# Mutating a nanobody against a HicB-like protein

The surface this nanobody covers on a HicB-like protein from Pasteurellaceae combines strands, a short loop and helices, and mixes hydrophobic side chains with acidic ones.

Target, possibly one domain of the protein: MATKQQPNIIYIDHYPAIVSYVPELKMFRGKFLNTTGYCDFIADSVVGLYQEGKISLDEYLADCRENGIVAFEQEKQKTFTLRYDETLSELVTQQAKARGISINHLIIEAIEQHLAQRL

Starting nanobody: EVQLVESGGGLVQPGGSLRLSCAASGFTRRLYAMAWFRQAPGKEREFVAESVLFREPSYGASVVGRFTMSRDDSKNTVYLQMNSLRAEDTAVYYCAASYRRFRPSKDDYWGQGTLVTVSS

Folding the sequences together gives this model.
Amino acid sequence: MATKQQPNIIYIDHYPAIVSYVPELKMFRGKFLNTTGYCDFIADSVVGLYQEGKISLDEYLADCRENGIVAFEQEKQKTFTLRYDETLSELVTQQAKARGISINHLIIEAIEQHLAQRL
Amino acid sequence: EVQLVESGGGLVQPGGSLRLSCAASGFTRRLYAMAWFRQAPGKEREFVAESVLFREPSYGASVVGRFTMSRDDSKNTVYLQMNSLRAEDTAVYYCAASYRRFRPSKDDYWGQGTLVTVSS
């Protein structure tokens, strides 16, 4: 059975932040995802991460309101070239056609379902 | 209460170099922003440099390319390396700090200042 690797994400007021270790500081950095500006924090404990993250988030949101800045990027599409062999291509095409959706939509659904199963 | 102690000021000739230090103590949370300001006699306080954690330092237009700010978090100290000094750099240099992730304001914490004199 394959070992699962989970991302180091915490939620503060329902906003996700990714956590990483900073060796030169011997601390943990939190960074809120999808912000238009800097919304980072640092702490040496889990409790500290939630405390500093809440403070950082509140300061960031207040600054954005004061300056008329949109705090989070709108959903932006990313593109890349997906390469797969002809046999898989035929199956994907047939499945998409049978369901009346685009190949892109089918692939997005497959990715979303896979990620949801990892919770 | 946060205490900031500047050091390293003094008399230097034009074209010379000087390194300022600012040691922080008494903080109860991470000081995310630290900065240098200066004030020459009869003039308004001028922004010189700032360091906000996880960001590149930024500099005032009059000093960019000549001054370099750095941070030593193990000593809770920031430095200002001043090169190619000019007479117009003569001022009292102040260290400032904030718990916020923005450039320190007058309502944040300030040191007492260290005098830099650039004169032949």

Every structure and binding verdict here comes from computation, with outcomes based on how modelled interfaces score. Numbering runs sequentially along each chain, without an antibody scheme. Mutations are always in the binder, and each step is compared with the parent sequence, the best design so far. The starting nanobody has no reliably modelled placement on the target.

## Step 1: F54L

Does F54L, in CDR2, weaken predicted binding? Yes, it does. Leucine replaces an aromatic ring with a smaller hydrophobic group, but neither design docks convincingly, so contacts cannot explain the result. F54 stays.

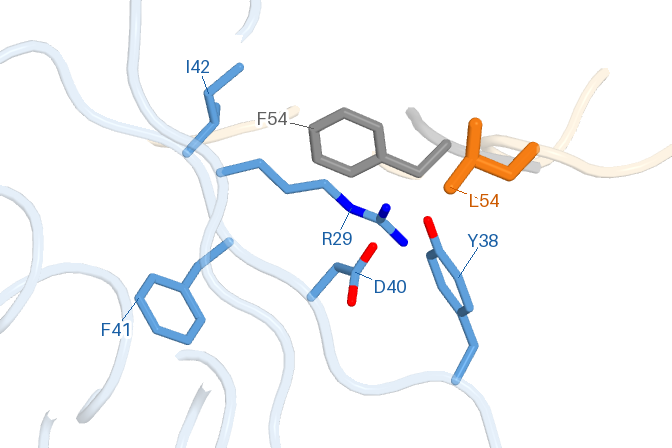
F54L near target R29, D40 and I42, with the old side chain gray, the new one orange and target residues blue. Here and below, any dashes link polar atoms that lie close in one sampled model; some don't hold up in repeat predictions, and the text doesn't count them.

## Step 2: R55K

Is the CDR2 variant R55K expected to bind more tightly or more loosely? More tightly. A credible pose emerges, with binder K55 against target Y38. Both side chains are positive, so the slimmer lysine may simply fit beside the ring better. R55K enters the parent sequence.

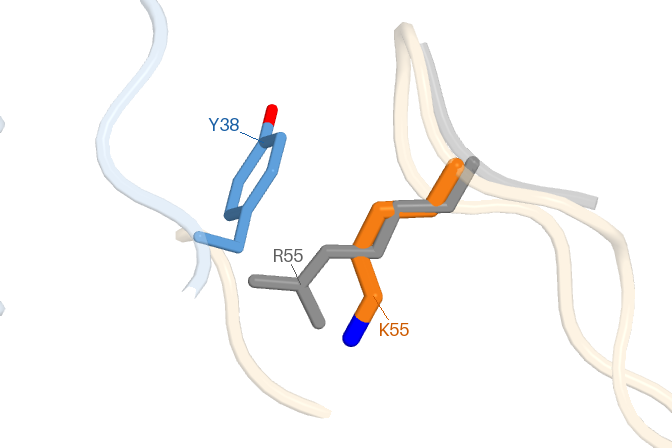
R55K beside target Y38.

## Step 3: R29F, K55R and R101P

Do R29F, K55R and R101P together gain or lose predicted affinity? They lose a great deal, and the pose becomes unreliable. In the parent sequence, binder R29 in CDR1 forms a salt bridge with target E52. Binder R101 in CDR3 pairs with target E52 and E59 and hydrogen-bonds to S56 and the D40 backbone. Removing both charges probably hurts, but step 2 is also undone, so the blame cannot be divided.

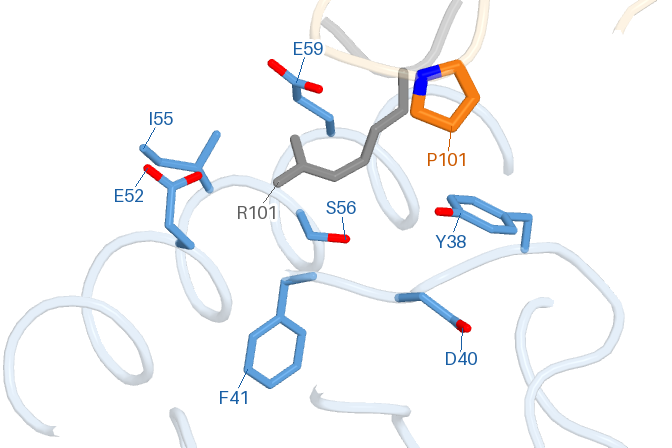
R101P near target Y38, D40, E52, S56 and E59.

## Step 4: R29H, R30I and Y32F

Do the CDR1 mutations R29H, R30I and Y32F weaken modelled binding? Yes, severely, leaving no dependable pose. Histidine is a poor substitute in the salt bridge to target E52, and isoleucine replaces an arginine resting on target I42. Phenylalanine lacks the hydroxyl of binder Y32, which hydrogen-bonds to target E52 and the I42 backbone. Any of these could contribute.

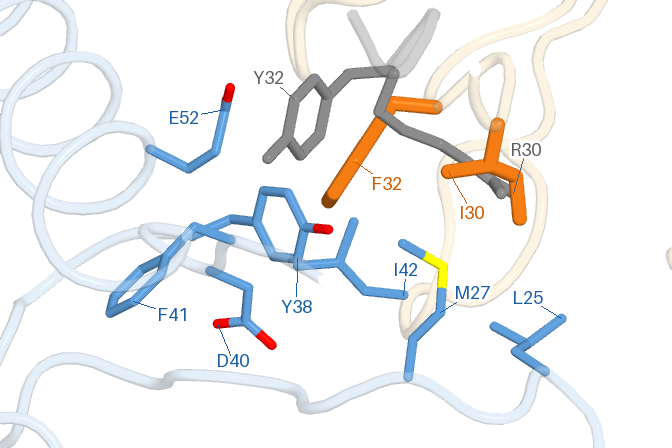
Y32F and R30I near target F41, I42 and E52.

## Step 5: S98K, R101P and F102Y

With S98K, R101P and F102Y in CDR3, is predicted binding tighter or looser? Tighter, and the pose shifts. Binder P101 keeps only the packing on target Y38, but neighbouring R100 now makes the bond to the target's D40 backbone. Binder Y102 lies against target E59, Y60 and D63, where phenylalanine reached only D63. Binder R29 switches from target E52 to E59, and binder Y32 gains contact with target Y38. Position 98 makes no lasting contact either way.

R100 may be filling the role R101 vacates, though no single mutation can claim the gain. All three are carried forward.

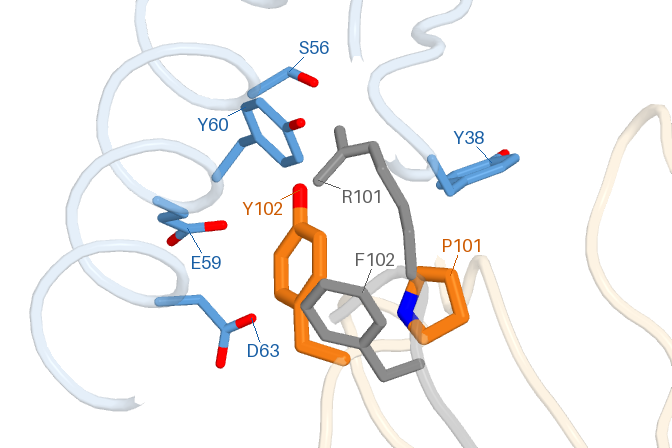
R101P and F102Y near target Y38, E59, Y60 and D63, with the old binder laid onto the new pose.

## Step 6: R29F and R100H

Is affinity predicted to rise or fall with R29F and R100H? It falls sharply, and docking becomes uncertain. Binder R29 pairs with target E59, while binder R100 pairs with target E52 and E59 and bonds to S56 and the D40 backbone. Phenylalanine and mostly neutral histidine probably leave this acidic patch without positive partners.

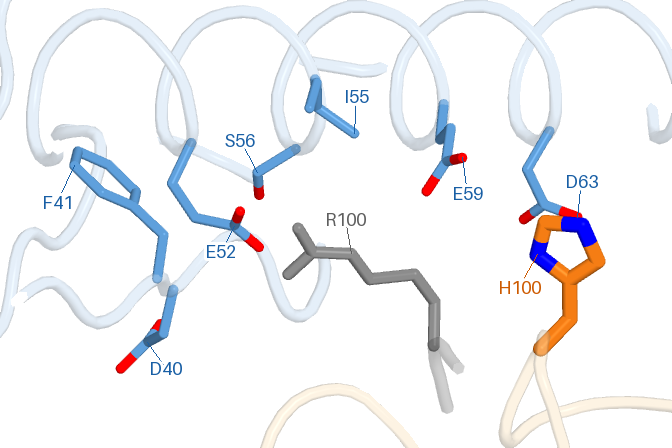
R100H near target D40, E52, S56 and E59, with the variant laid onto the earlier pose.

## Step 7: L53I

Does L53I, in CDR2, weaken computed binding? Yes, greatly. The backbone hydrogen bond to target Y38 survives, but leucine's packing on target I42 disappears. Binder F54 and R100 also lose their contacts with target D40. Isoleucine branches closer to the backbone, which may unsettle the loop despite its equal size.

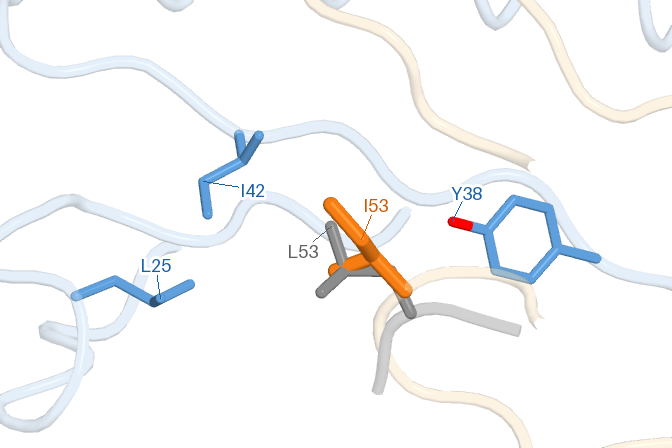
L53I near target L25, Y38 and I42.

## Step 8: R30P and P104N

Should R30P and P104N give tighter or looser binding? The prediction is tighter. Binder P30 in CDR1 rests on target I42 as arginine did, so that contact needs no charge. In CDR3, N104 hydrogen-bonds to target E66, where proline had no steady partner. Binder R29 regains target E52 and packs on I55, while binder R100 gives up both salt bridges. The new bond or a stiffer CDR1 could be responsible. Both mutations join the parent sequence.

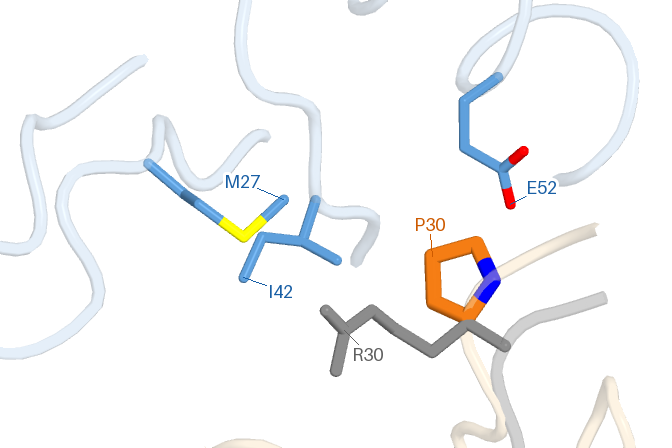
R30P near target M27, I42 and E52.

## Step 9: F54P and R100E

Do F54P and R100E gain or lose modelled affinity? They lose heavily, and no trustworthy pose remains. Binder F54 covers target V22, R29, D40 and I42, a span proline cannot match. Glutamate at binder position 100 would bring negative charge close to target E59. Both are plausible causes.

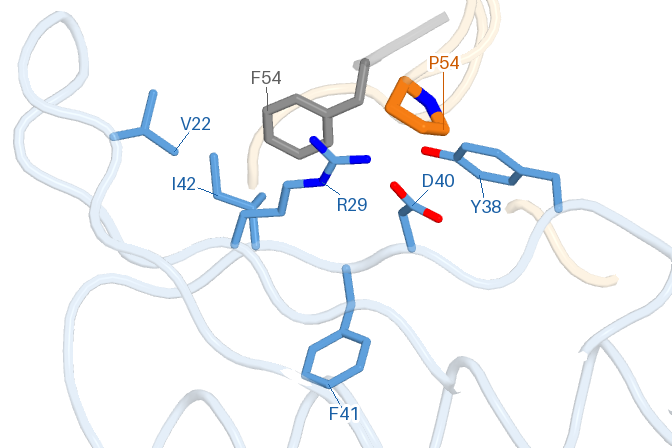
F54P near target V22, R29, D40 and I42, with the variant laid onto the earlier pose.

## Step 10: P101V

Is P101V predicted to weaken binding? Yes. Valine still touches target Y38, but binder R100 loses its bonds to target S56 and the D40 backbone, and binder R29 loses target E59. Proline's ring may hold CDR3 in a shape that aims R100 at its partners.

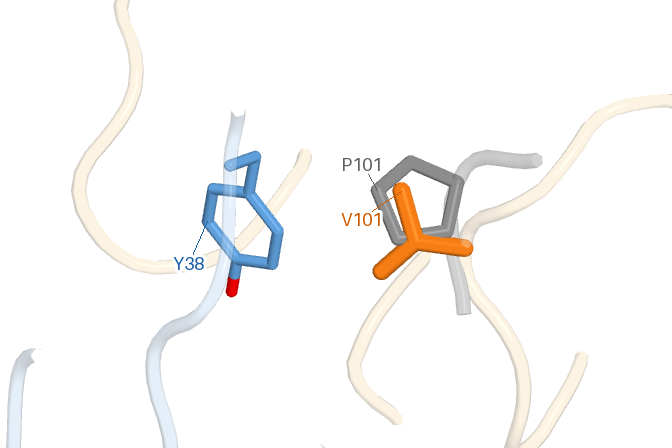
P101V beside target Y38.

## Step 11: F54R and R100V

Is the variant with F54R and R100V expected to bind more tightly or more loosely? Much more loosely, with no convincing placement. Arginine would replace the ring on the target's strands with a positive charge beside target R29. Valine cannot make binder R100's side-chain hydrogen bonds. As in step 9, the two effects cannot be separated.

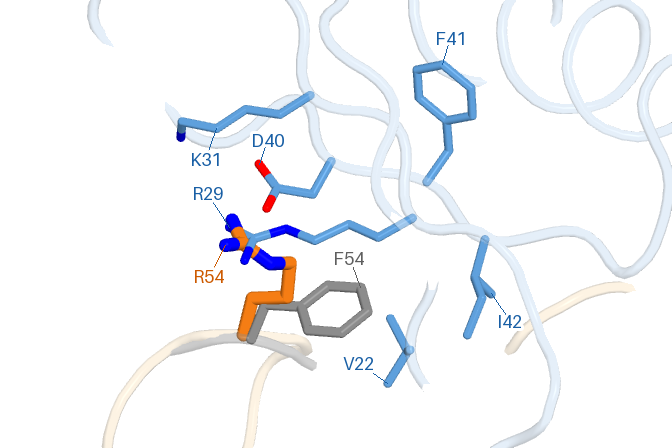
F54R near target V22, R29, D40 and I42, with the variant laid onto the earlier pose.

## Step 12: R29K, Y32D and P101I

Does predicted affinity rise or fall with R29K, Y32D and P101I? It falls a long way, and the pose moves. Binder K29 keeps target E52 but loses E59 and I55. Binder D32 only grazes target Y38, giving up tyrosine's contacts with F41, I42 and E52. Binder I101 still meets target Y38, yet binder R100 loses target D40 and S56. New contacts, from binder P30 to target L25 and M27 and from binder R100 to target E52, apparently cannot compensate.

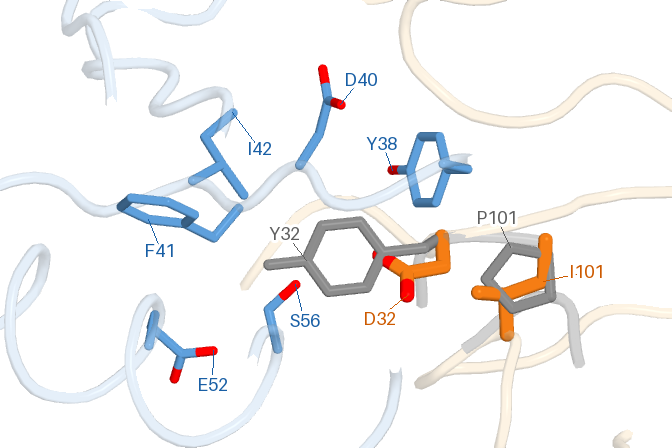
Y32D and P101I near target Y38, F41, I42 and E52.

## Step 13: Y32V

Does Y32V weaken modelled binding? Yes, it does. Valine touches only target Y38, forfeiting tyrosine's packing and both hydrogen bonds. Binder R29 loses target I55 and E59, and binder R100 loses the target's D40 backbone. Although binder R100 and R103 pick up target E52 and N67 respectively, valine seems too short to anchor CDR1.

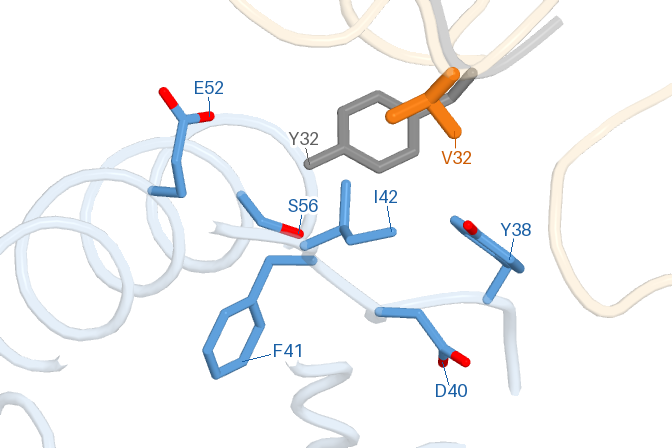
Y32V near target Y38, F41, I42 and E52.

## Step 14: Y32N

Does Y32N make predicted binding tighter or looser? Far looser. Asparagine packs against and hydrogen-bonds to target Y38 instead of reaching F41, I42 and E52. Binder R29 and R100 suffer the same losses as in step 13, despite new packing on target M27 and I55 by binder P30 and R100. Polarity without tyrosine's reach appears insufficient.

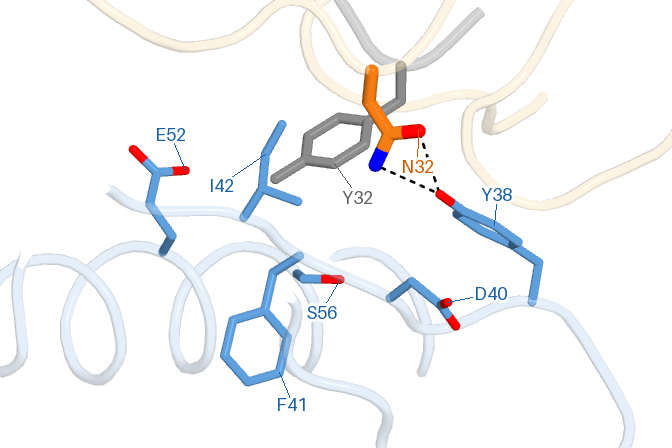
Y32N near target Y38, F41, I42 and E52.

## Step 15: R29W, P30L and Y32F

Do R29W, P30L and Y32F gain or lose computed affinity? They lose a lot, and the model cannot place the binder reliably. Tryptophan cannot form salt bridges with target E52 and E59, leucine loosens the backbone beside target I42, and phenylalanine drops the hydroxyl. A more hydrophobic CDR1 seems ill suited here, though no mutation is isolated.

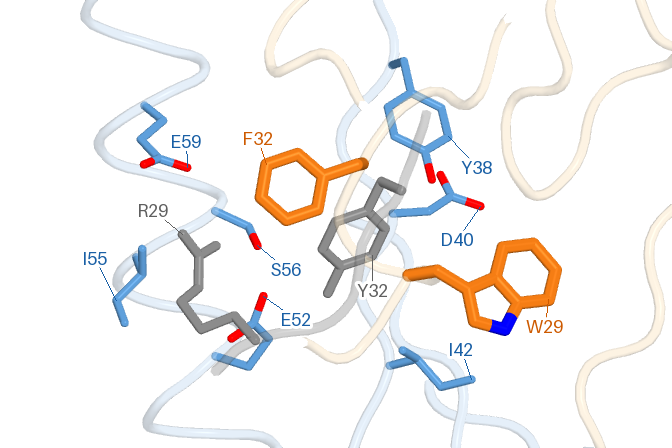
Y32F and R29W near target I42, E52, I55 and E59, with the variant laid onto the earlier pose.

## Step 16: L53N and Y102N

Are L53N and Y102N expected to weaken binding? Yes, drastically, and the pose is no longer credible. Binder L53 packs on target I42, while binder Y102 lies along target E59, Y60 and D63 and bonds to the Y38 backbone. Small, polar asparagines probably leave both patches poorly covered.

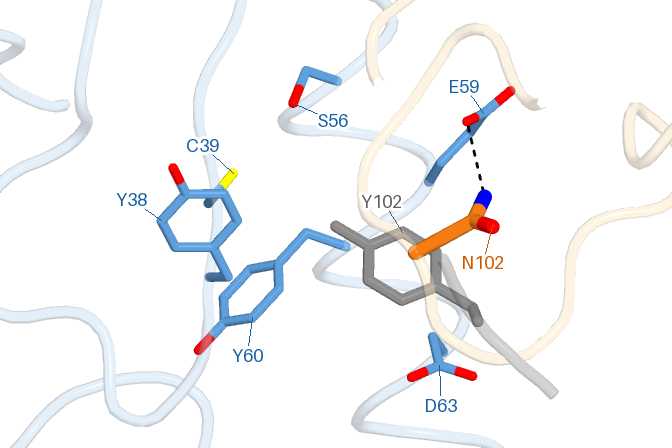
Y102N near target Y38, E59, Y60 and D63.

## Step 17: Y32M

Is Y32M predicted to bind more tightly or more loosely? More loosely. Methionine reaches target Y38, D40 and F41 but makes neither of tyrosine's hydrogen bonds. Binder R100 trades the target's D40 backbone for E52, and binder R29 again loses target I55 and E59. Valine and methionine both cost less than asparagine, suggesting that hydrophobic packing supplies part of tyrosine's value.

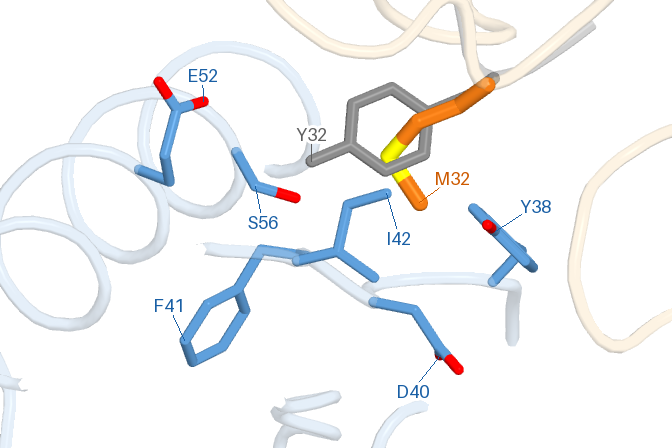
Y32M near target Y38, D40, F41 and E52.

## Step 18: L53R and Y102F

Does modelled affinity rise or fall with L53R and Y102F? It drops steeply, leaving the placement uncertain. Arginine would put charge against hydrophobic target I42, and phenylalanine lacks the hydroxyl that likely bonds to the target's Y38 backbone. Earlier designs dock with F102, so L53R is the stronger suspect, but it is not tested alone.

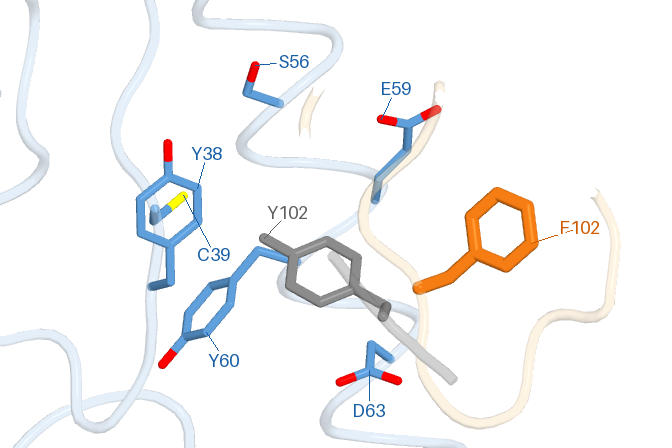
Y102F near target Y38, E59, Y60 and D63, with the variant laid onto the earlier pose.

## The resulting design

The best design comes from step 8 and carries R30P, R55K, S98K, R101P, F102Y and P104N. It is predicted to bind far better than the start, with moderate confidence in its interface.

Final sequence: EVQLVESGGGLVQPGGSLRLSCAASGFTRPLYAMAWFRQAPGKEREFVAESVLFKEPSYGASVVGRFTMSRDDSKNTVYLQMNSLRAEDTAVYYCAAKYRPYRNSKDDYWGQGTLVTVSS

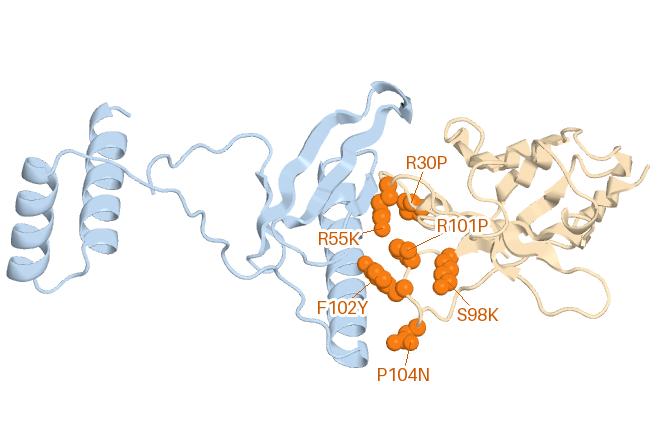
The final complex, with the target pale blue, the binder pale orange and side chains that differ from the start as orange spheres.

## What this target wants

Against the target's strands, the predictions favor hydrophobic packing from binder P30, L53 and F54, all meeting target I42. Binder position 32 suits tyrosine, whose ring packs on target F41 and I42 and whose hydroxyl allows hydrogen bonding. Target Y38 is a hub for binder V52, L53, K55, R100, P101 and Y102, with lysine preferred to arginine at 55 and proline to valine at 101.

Along the acidic helical face, the models favor binder R29 for target E52 and E59, R100 for target S56 and the nearby D40 backbone, Y102 for target E59, Y60 and D63, and N104 for target E66. That evidence comes from combined mutations and is less direct.

The predictions argue against replacing Y32, shrinking F54, branching position 53 near its backbone or removing the arginines at 29 and 100. They also discourage putting small polar or charged side chains where the binder covers the target's hydrophobic strand residues.